# Mutating a nanobody against an anti-sigma-factor antagonist

The target, an anti-sigma-factor antagonist from Bacillaceae: MNGTIKPLNRGAAIRFPVKDDIRDIVDFRSAMLDRIEKGETYLTVDMSDTLVVDSAGLGILVTGYKRLQEKGGHLIIRGVRNSVKETFVQARLSDIFTFQ

The starting nanobody (VHH): QVQLVESGGGLVQAGDSLRLSCAASGLTVSSHPMGWFRQAPGREREFVASINPNGRTTYGTDSVKGRFAISRDNAKNTMYLQMNSLKPEDTAVYYCAAAAVRGGLIAQIYWGQGTQVTVSS

Predicted structure:
């Protein structure tokens, strides 16, 4: 480690699970809600490696959105692939999140 | 209302086998990501095994892989963890978990109450 602290980690993104198993879902949900509970109001979820999102994954994102909304905050979803974007449209969630 | 109830724990000797059961109500085990976690005293909860709706399974460590087998019985709406060649380090409270979407696409993680497994040398 060079001892350099990178400004890229301001509001560091949480990586969305690549796998759809309960381990990854539990870990992601816990990490997301913990940061919100600790006071973050702008949370970025990185989905750049995500090829498929199921209803459980969408539901967790909605949970985070609602928790942030209660605090006047925003959930930012970064790196959504075109193949995954349709899932958000079909679930009627494309207007709820901020996409980058 | 979702409820998960574990059973099958107990006190056994090293080398013994146990089969844990997770009986579910309020959700269908074949339709949700499910798995087993364990927690030994003074330690963080640890992933043991998972089974997805498509039947894919995953195991947490090499020590668990090959000794433990996760499965489900859709007719009984029950998930299982077969634990073979038990070791003292497997001593923990074992929890089943399910991720389910309820009303308005809100995902929740449901946990059972836990079942104690104690392995003596």

Residues are numbered sequentially along each chain, without an antibody scheme. All structures and binding effects described here were computed, not measured.

The site was largely helical, with target Ile22, Ile25 and Val26 forming a hydrophobic patch flanked by charged Asp20, Asp21, Arg23 and Arg29. The binder covered this patch with Pro33 from CDR1, Ala99 and Ile109 from CDR3, and framework Phe37 and Trp111. CDR2 met target Asp20, while CDR3 also lay along the target helix from Ser55 to Lys66 and reached target Leu93.

Each mutant was built from and compared with the reference, meaning the best design up to that point. All mutations were in the binder.

## Ser50Tyr

Ser50Tyr in CDR2 was predicted to destabilize the complex severely. The serine had only grazed target Asp21 and Ile22, and the tyrosine mutant could not be placed reliably on the target. There may have been too little room for an aromatic ring, so light contact need not mean space to fill.

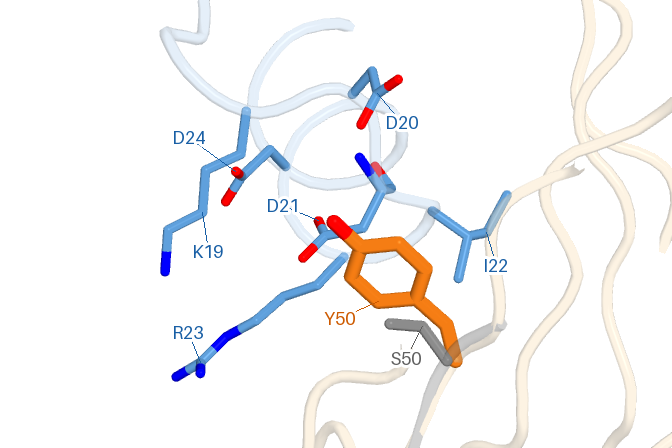
Ser50Tyr overlaid on the earlier pose near target Lys19 to Asp24, with the old side chain gray, the new one orange and target residues blue. In every panel, a dashed line is a polar contact in that particular model; the description keeps to bonds found in a majority of the models.

## Asn52Arg

Asn52Arg, also in CDR2, was predicted to stabilize the complex, and this mutant became the reference. Asparagine had hydrogen-bonded to target Asp20, whereas arginine lay against target Lys19, Asp20 and Asp21. Binder Pro53 also settled against target Asp20.

A long, positive side chain probably suited this acidic loop. The gain came even though binder Arg56 lost its salt bridge to target Asp20 and binder Ala107 its backbone hydrogen bond to target Thr63.

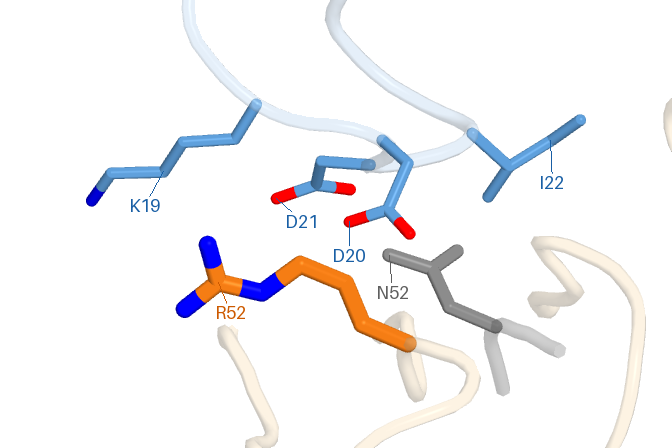
Asn52Arg beside target Lys19, Asp20, Asp21 and Ile22.

## Ser50Ile and Ala97Leu

Together, Ser50Ile and Ala97Leu brought a large predicted destabilization and left the binding mode uncertain. In the reference, binder Ser50 hydrogen-bonded to target Asp21, and Ala97 in CDR3 just reached target Ile22. Isoleucine cannot make that bond, and both replacements added bulk, so either could have been responsible.

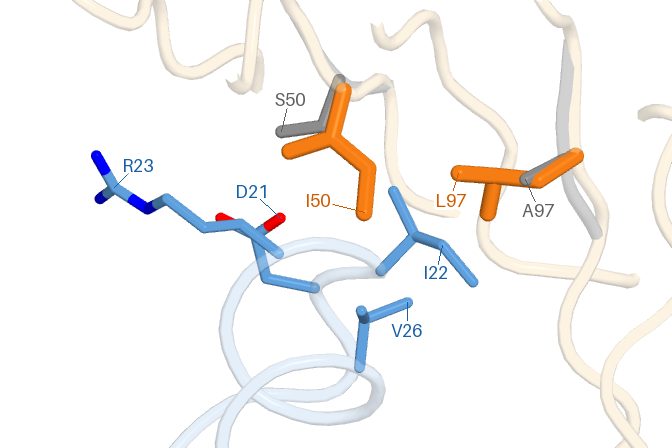
Ser50Ile and Ala97Leu overlaid on the earlier pose, with target Asp21, Ile22, Arg23 and Val26.

## Ile106Ala and Gln108Asp

The CDR3 pair Ile106Ala and Gln108Asp was predicted to stabilize the complex greatly, and both were carried forward. Gln108 had lacked a lasting partner, but aspartate formed a salt bridge with target Arg29. Ile106 had brushed target Thr63, while alanine lightly met target Gly59, Val62, Thr63 and Lys66. Between them, binder Ala107 gained backbone hydrogen bonds to target Gly59 and Thr63.

The charge pair may have anchored the loop while the smaller side chain let it settle against the helix, although neither mutation was tested alone.

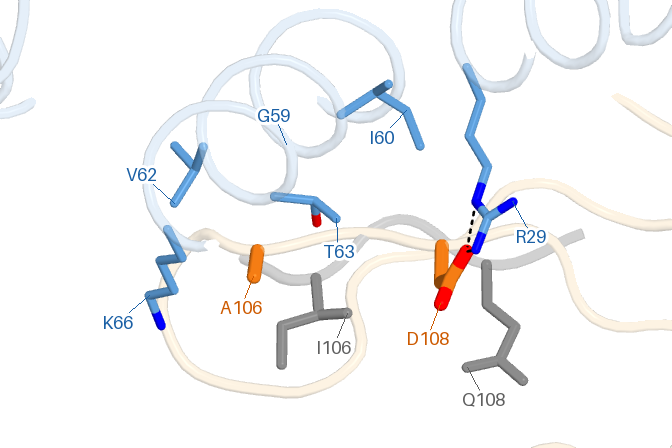
Ile106Ala and Gln108Asp with target Arg29, Gly59, Val62, Thr63 and Lys66.

## Pro33Ala and Ile109Val

With Pro33Ala and Ile109Val, the complex was predicted to be much less stable. Proline had rested against target Asp20, Ile22, Ile25 and Ala56, of which alanine kept only Ile22. Ile109's packing against target Val26 gave way to glancing contacts, and binder Leu105 lost target Leu93. Trimming two side chains over the same hydrophobic patch probably loosened the wider fit.

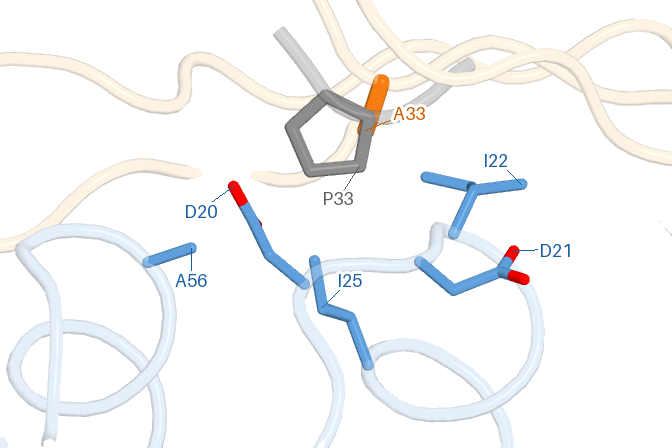
Pro33Ala with target Asp20, Ile22, Ile25 and Ala56.

## Ile109Val

On its own, Ile109Val was predicted to destabilize the complex, though less than the double mutation, which suggested that Pro33Ala had added its own cost. Valine still met target Val26 and also reached target Arg29, but binder Ala107 lost its backbone hydrogen bonds to target Gly59 and Thr63. Isoleucine's extra carbon may have helped hold CDR3 in register.

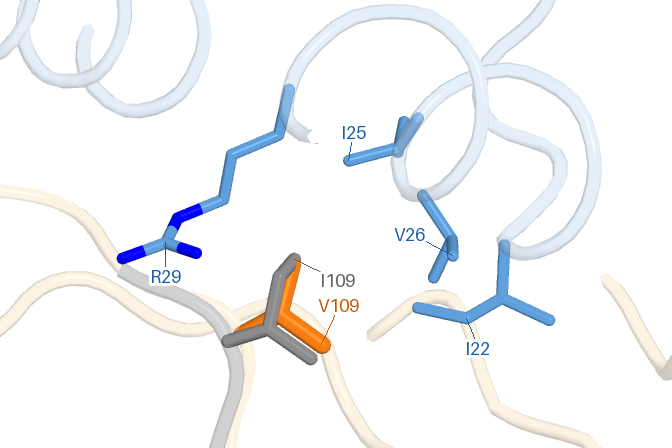
Ile109Val with target Ile22, Ile25, Val26 and Arg29.

## Thr58Arg

Thr58Arg in CDR2 left predicted stability essentially unchanged and was not kept. Threonine's hydrogen bond to target Asp21 was replaced by salt bridges to target Asp21 and Asp24, but the arginine also came close to target Arg23. Repulsion between those positive charges may have cancelled the benefit.

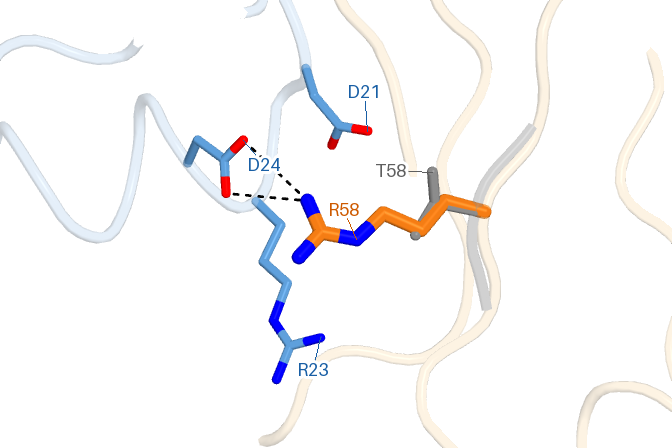
Thr58Arg with target Asp21, Arg23 and Asp24.

## Arg52Leu and Leu105Ile

Combining Arg52Leu with Leu105Ile was predicted to destabilize the complex strongly. In the current reference, Arg52 formed a salt bridge with target Asp20. Leucine still touched target Asp20 and Asp21 but offered them no countercharge. In CDR3, Leu105 had rested on target Leu93, whereas isoleucine, which branches nearer the backbone, found no consistent partner. Either loss could have mattered.

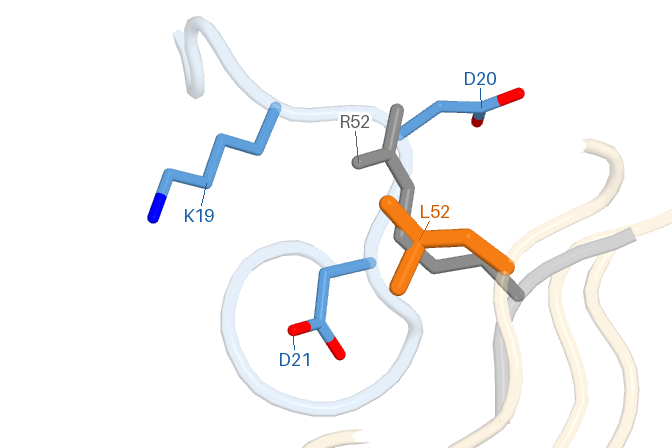
Arg52Leu with target Lys19, Asp20 and Asp21.

## Gly35Tyr and Arg52His

Gly35Tyr plus Arg52His was predicted to be heavily destabilizing, and no dependable bound arrangement emerged. Gly35 in CDR1 had sat just within reach of target Ile22, where a tyrosine might have crowded the interface. Histidine, shorter than arginine and mostly neutral, was also unlikely to preserve the salt bridge to target Asp20.

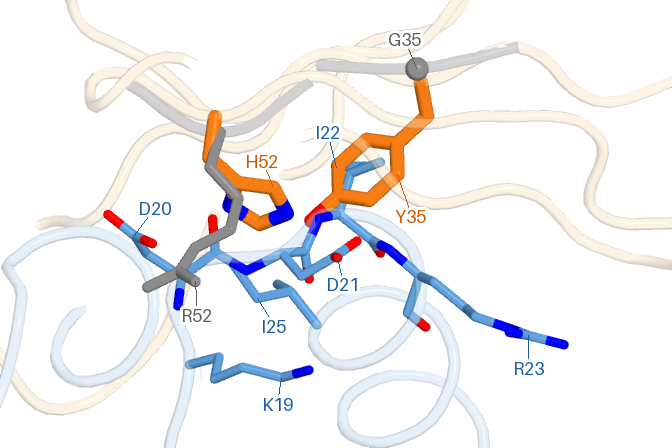
Gly35Tyr and Arg52His overlaid on the earlier pose, with target Lys19 to Arg23 and Ile25.

## Ala107Gln and Asp108Tyr

For Ala107Gln with Asp108Tyr, the prediction was a far less stable complex with no well-defined geometry. Ala107 had fitted against target Gly59 and Ile60, close enough for backbone hydrogen bonding, and glutamine may have been too large for that spot. Tyrosine simultaneously removed the charge that had paired with target Arg29.

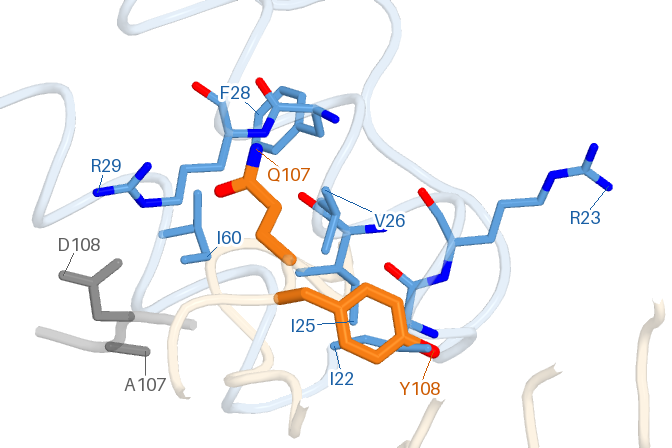
Ala107Gln and Asp108Tyr overlaid on the earlier pose, with target Ile25, Val26, Phe28, Arg29 and Ile60.

## Asp108Phe and Ile109Thr

Asp108Phe and Ile109Thr were predicted to destabilize the complex sharply. The mutant's placement was too uncertain to assign new contacts. Chemically, phenylalanine could not replace the salt bridge to target Arg29, and threonine offered a smaller, more polar surface than the isoleucine that had covered target Val26.

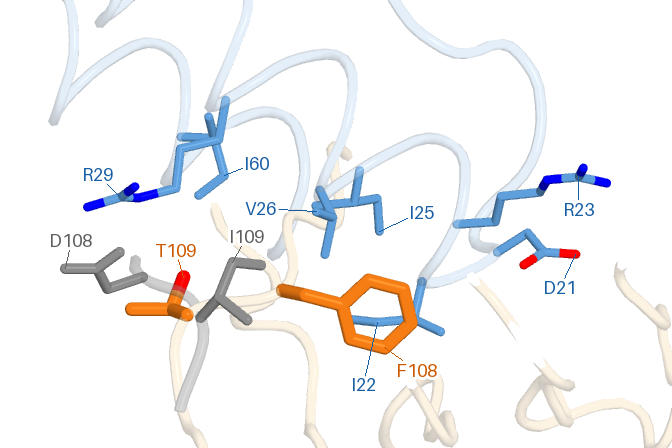
Asp108Phe and Ile109Thr overlaid on the earlier pose, with target Ile22, Ile25, Val26, Arg29 and Ile60.

## Pro33Arg and Ser50His

Pro33Arg with Ser50His produced a large predicted destabilization, despite several new polar contacts. Arg33 formed salt bridges with target Asp20 and Asp54 but lacked proline's packing against target Ile25 and Ala56. His50 exchanged serine's hydrogen bond to target Asp21 for one to the backbone of target Ile22, and binder Arg52 switched its salt bridge from target Asp20 to Asp21.

The new bonds may not have repaid the lost packing and the cost of burying larger polar groups.

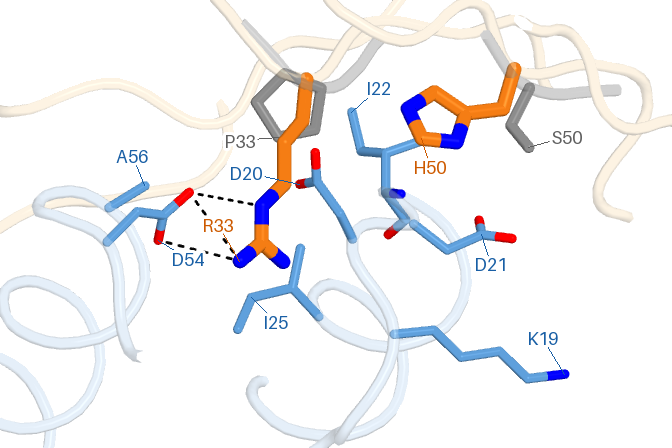
Pro33Arg and Ser50His with target Asp20, Asp21, Ile22, Ile25, Asp54 and Ala56.

## Ala97Met

The single mutation Ala97Met was predicted to destabilize the complex severely. Alanine had made only marginal contact with target Ile22, yet methionine left the nanobody without a credible docked position. Along with the earlier mutant containing Ala97Leu, this suggested little room at the base of CDR3.

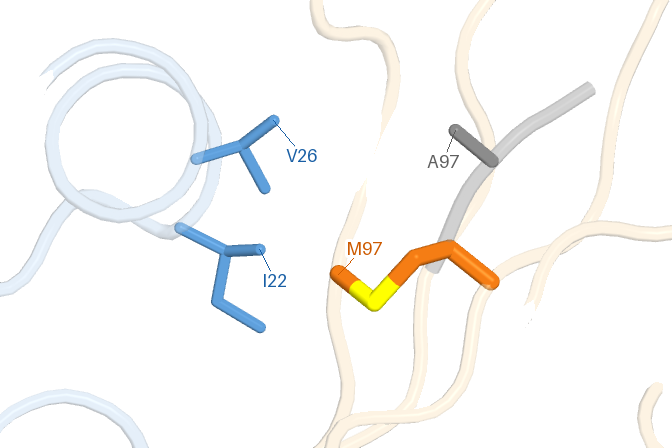
Ala97Met with target Ile22 and Val26.

## Arg52Tyr and Ala99Ile

Pairing Arg52Tyr with Ala99Ile was predicted to destabilize the complex. Tyrosine kept contact with target Asp21 but gave up the salt bridge to target Asp20. Ile99 reached target Ile22, Ile25, Ala56 and Ile60, where alanine had met only Ile25. However, binder Pro33 lost its packing against target Asp20, Ile22 and Ile25, so the isoleucine may have gained its contacts by displacing a neighbor.

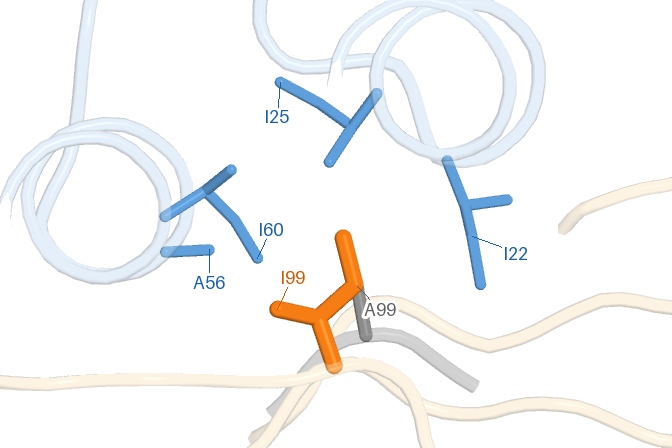
Ala99Ile with target Ile22, Ile25, Ala56 and Ile60.

## Val101Phe

Val101Phe in CDR3 lowered the predicted stability of the complex. Valine had skimmed target Ser55, while phenylalanine lay against both Ser55 and Gly59. Binder Ala107 lost its packing against target Gly59 and both backbone hydrogen bonds to that helix. The ring apparently competed with Ala107 for the same surface.

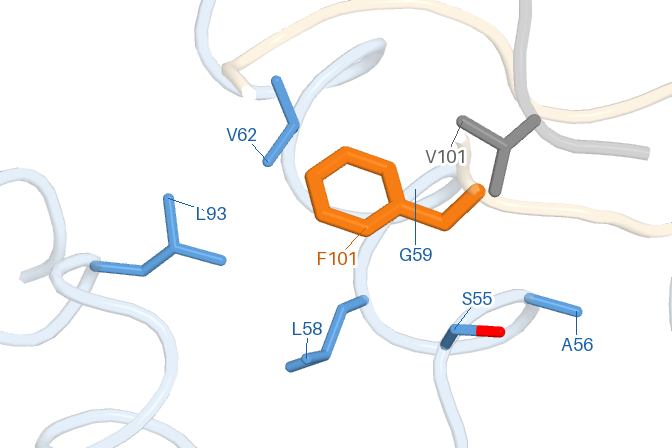
Val101Phe with target Ser55, Ala56, Leu58, Gly59, Val62 and Leu93.

## Ala107Glu and Ile109Thr

Ala107Glu and Ile109Thr together were predicted to destabilize the complex greatly. Glutamate retained none of alanine's contacts with target Gly59, Ile60 and Thr63. Threonine lost target Val26 and only brushed target Ile25 and Arg29. Both mutations put polar groups where nonpolar ones had fitted, and new packing by binder Asp108 against target Arg29 and Ile60 evidently did not compensate.

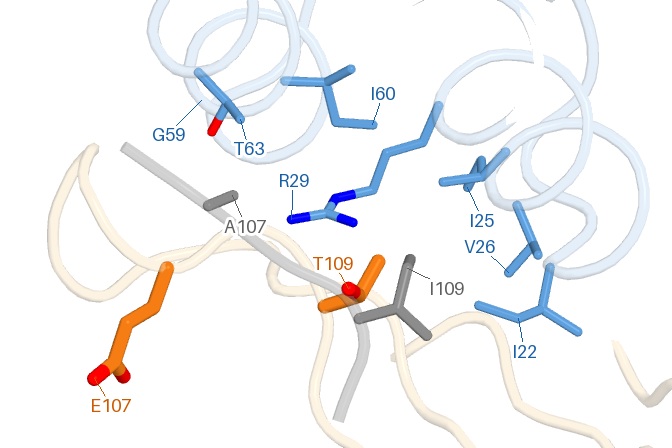
Ala107Glu and Ile109Thr with target Ile25, Val26, Arg29, Gly59, Ile60 and Thr63.

## Arg52Asn and Asp108Phe

With Arg52Asn and Asp108Phe, predicted stability fell steeply, and the bound orientation was unresolved. These mutations removed the charges that had paired with target Asp20 and Arg29, respectively. Asparagine had already been less favorable than arginine at binder position 52, but its share of this loss could not be separated.

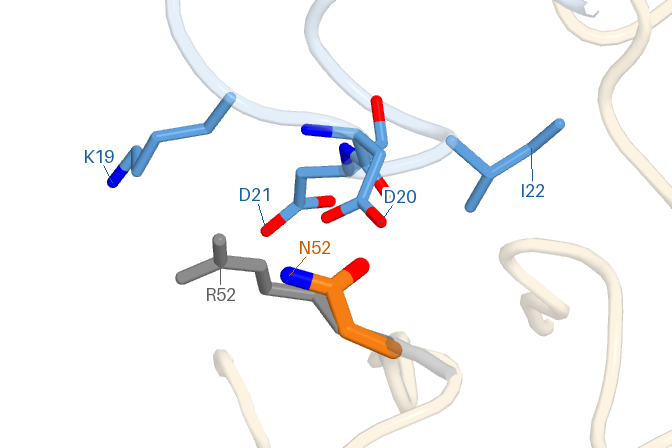
Arg52Asn overlaid on the earlier pose, with target Lys19, Asp20, Asp21 and Ile22.

## Val29Phe and His32Asn

The CDR1 mutations Val29Phe and His32Asn were predicted to stabilize the complex, and both entered the reference. Neither position had a persistent target contact before or after. Elsewhere, binder Pro33 gained target Asp54 and binder Ala107 gained target Ala56, while binder Ala99 lost target Ile25 and binder Arg52 approached the like charge of target Lys19.

These mixed shifts did not clearly explain the gain, though an indirect effect on CDR1 shape was possible.

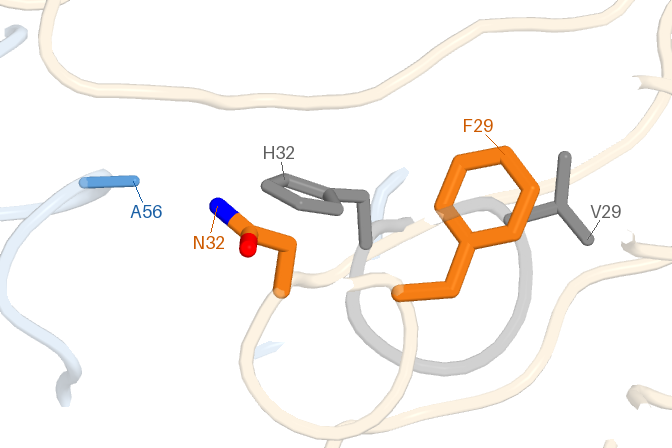
Val29Phe and His32Asn with target Ala56.

## Leu105Val and Ala106Gln

Leu105Val with Ala106Gln was predicted to destabilize the complex by a wide margin. Leucine had rested against target Val62 and Leu93, and alanine had lightly touched the target helix between Gly59 and Lys66. Neither replacement maintained contact. Valine was perhaps too short to reach and glutamine too large to sit close, but their effects were not isolated.

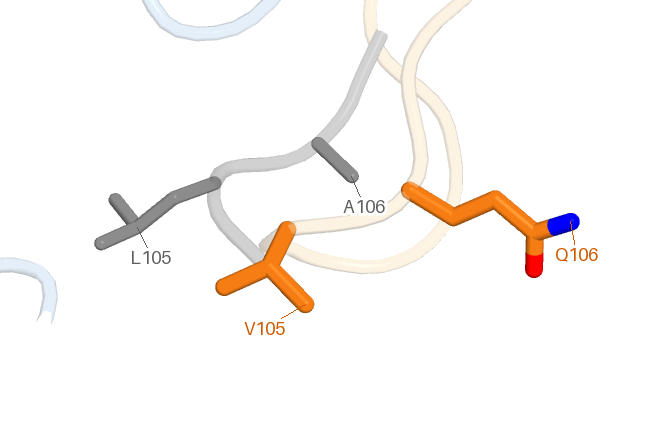
Leu105Val and Ala106Gln, with the old binder overlaid on the new pose.

## The resulting design

The best design overall carried Val29Phe, His32Asn, Asn52Arg, Ile106Ala and Gln108Asp. It was predicted to form a far more stable complex than the starting nanobody, and its interface was modelled with confidence.

Its sequence: QVQLVESGGGLVQAGDSLRLSCAASGLTFSSNPMGWFRQAPGREREFVASIRPNGRTTYGTDSVKGRFAISRDNAKNTMYLQMNSLKPEDTAVYYCAAAAVRGGLAADIYWGQGTQVTVSS

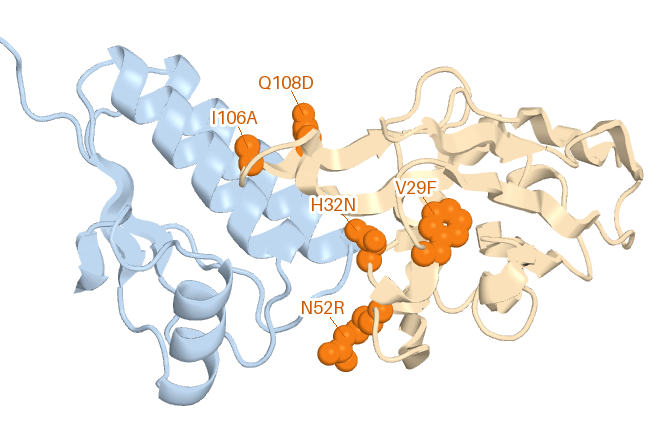
The whole final complex, with the target pale blue, the binder pale orange and side chains that differ from the start as orange spheres.

## What this target wants from a binder

The predictions favored a nonpolar center with a complementary charge on either side. Binder Pro33, Phe37, Ile109 and Trp111 covered target Ile22, Ile25 and Val26, although the two aromatics were never varied. On one flank, binder Arg52 paired with target Asp20, while the small hydroxyl side chains of binder Ser50 and Thr58 bonded to target Asp21. On the other, binder Asp108 paired with target Arg29.

Along the target helix carrying Gly59 and Thr63, the favored designs had alanines at binder positions 106 and 107, with the latter's backbone hydrogen-bonded to the helix. Leucine at binder position 105 reached target Val62 and Leu93. Binder Phe29 and Asn32 were favored as a pair without direct contact.

The predictions argued against tyrosine at binder position 50, methionine at 97, phenylalanine at 101 and shortening Ile109. Combined mutants also cautioned against replacing binder Pro33 or Leu105, enlarging Gly35 or Ala107, and removing the charge of Arg52 or Asp108. Extra contacts brought no predicted benefit when they came at the expense of Pro33's hydrophobic packing or Ala107's close fit against target Gly59.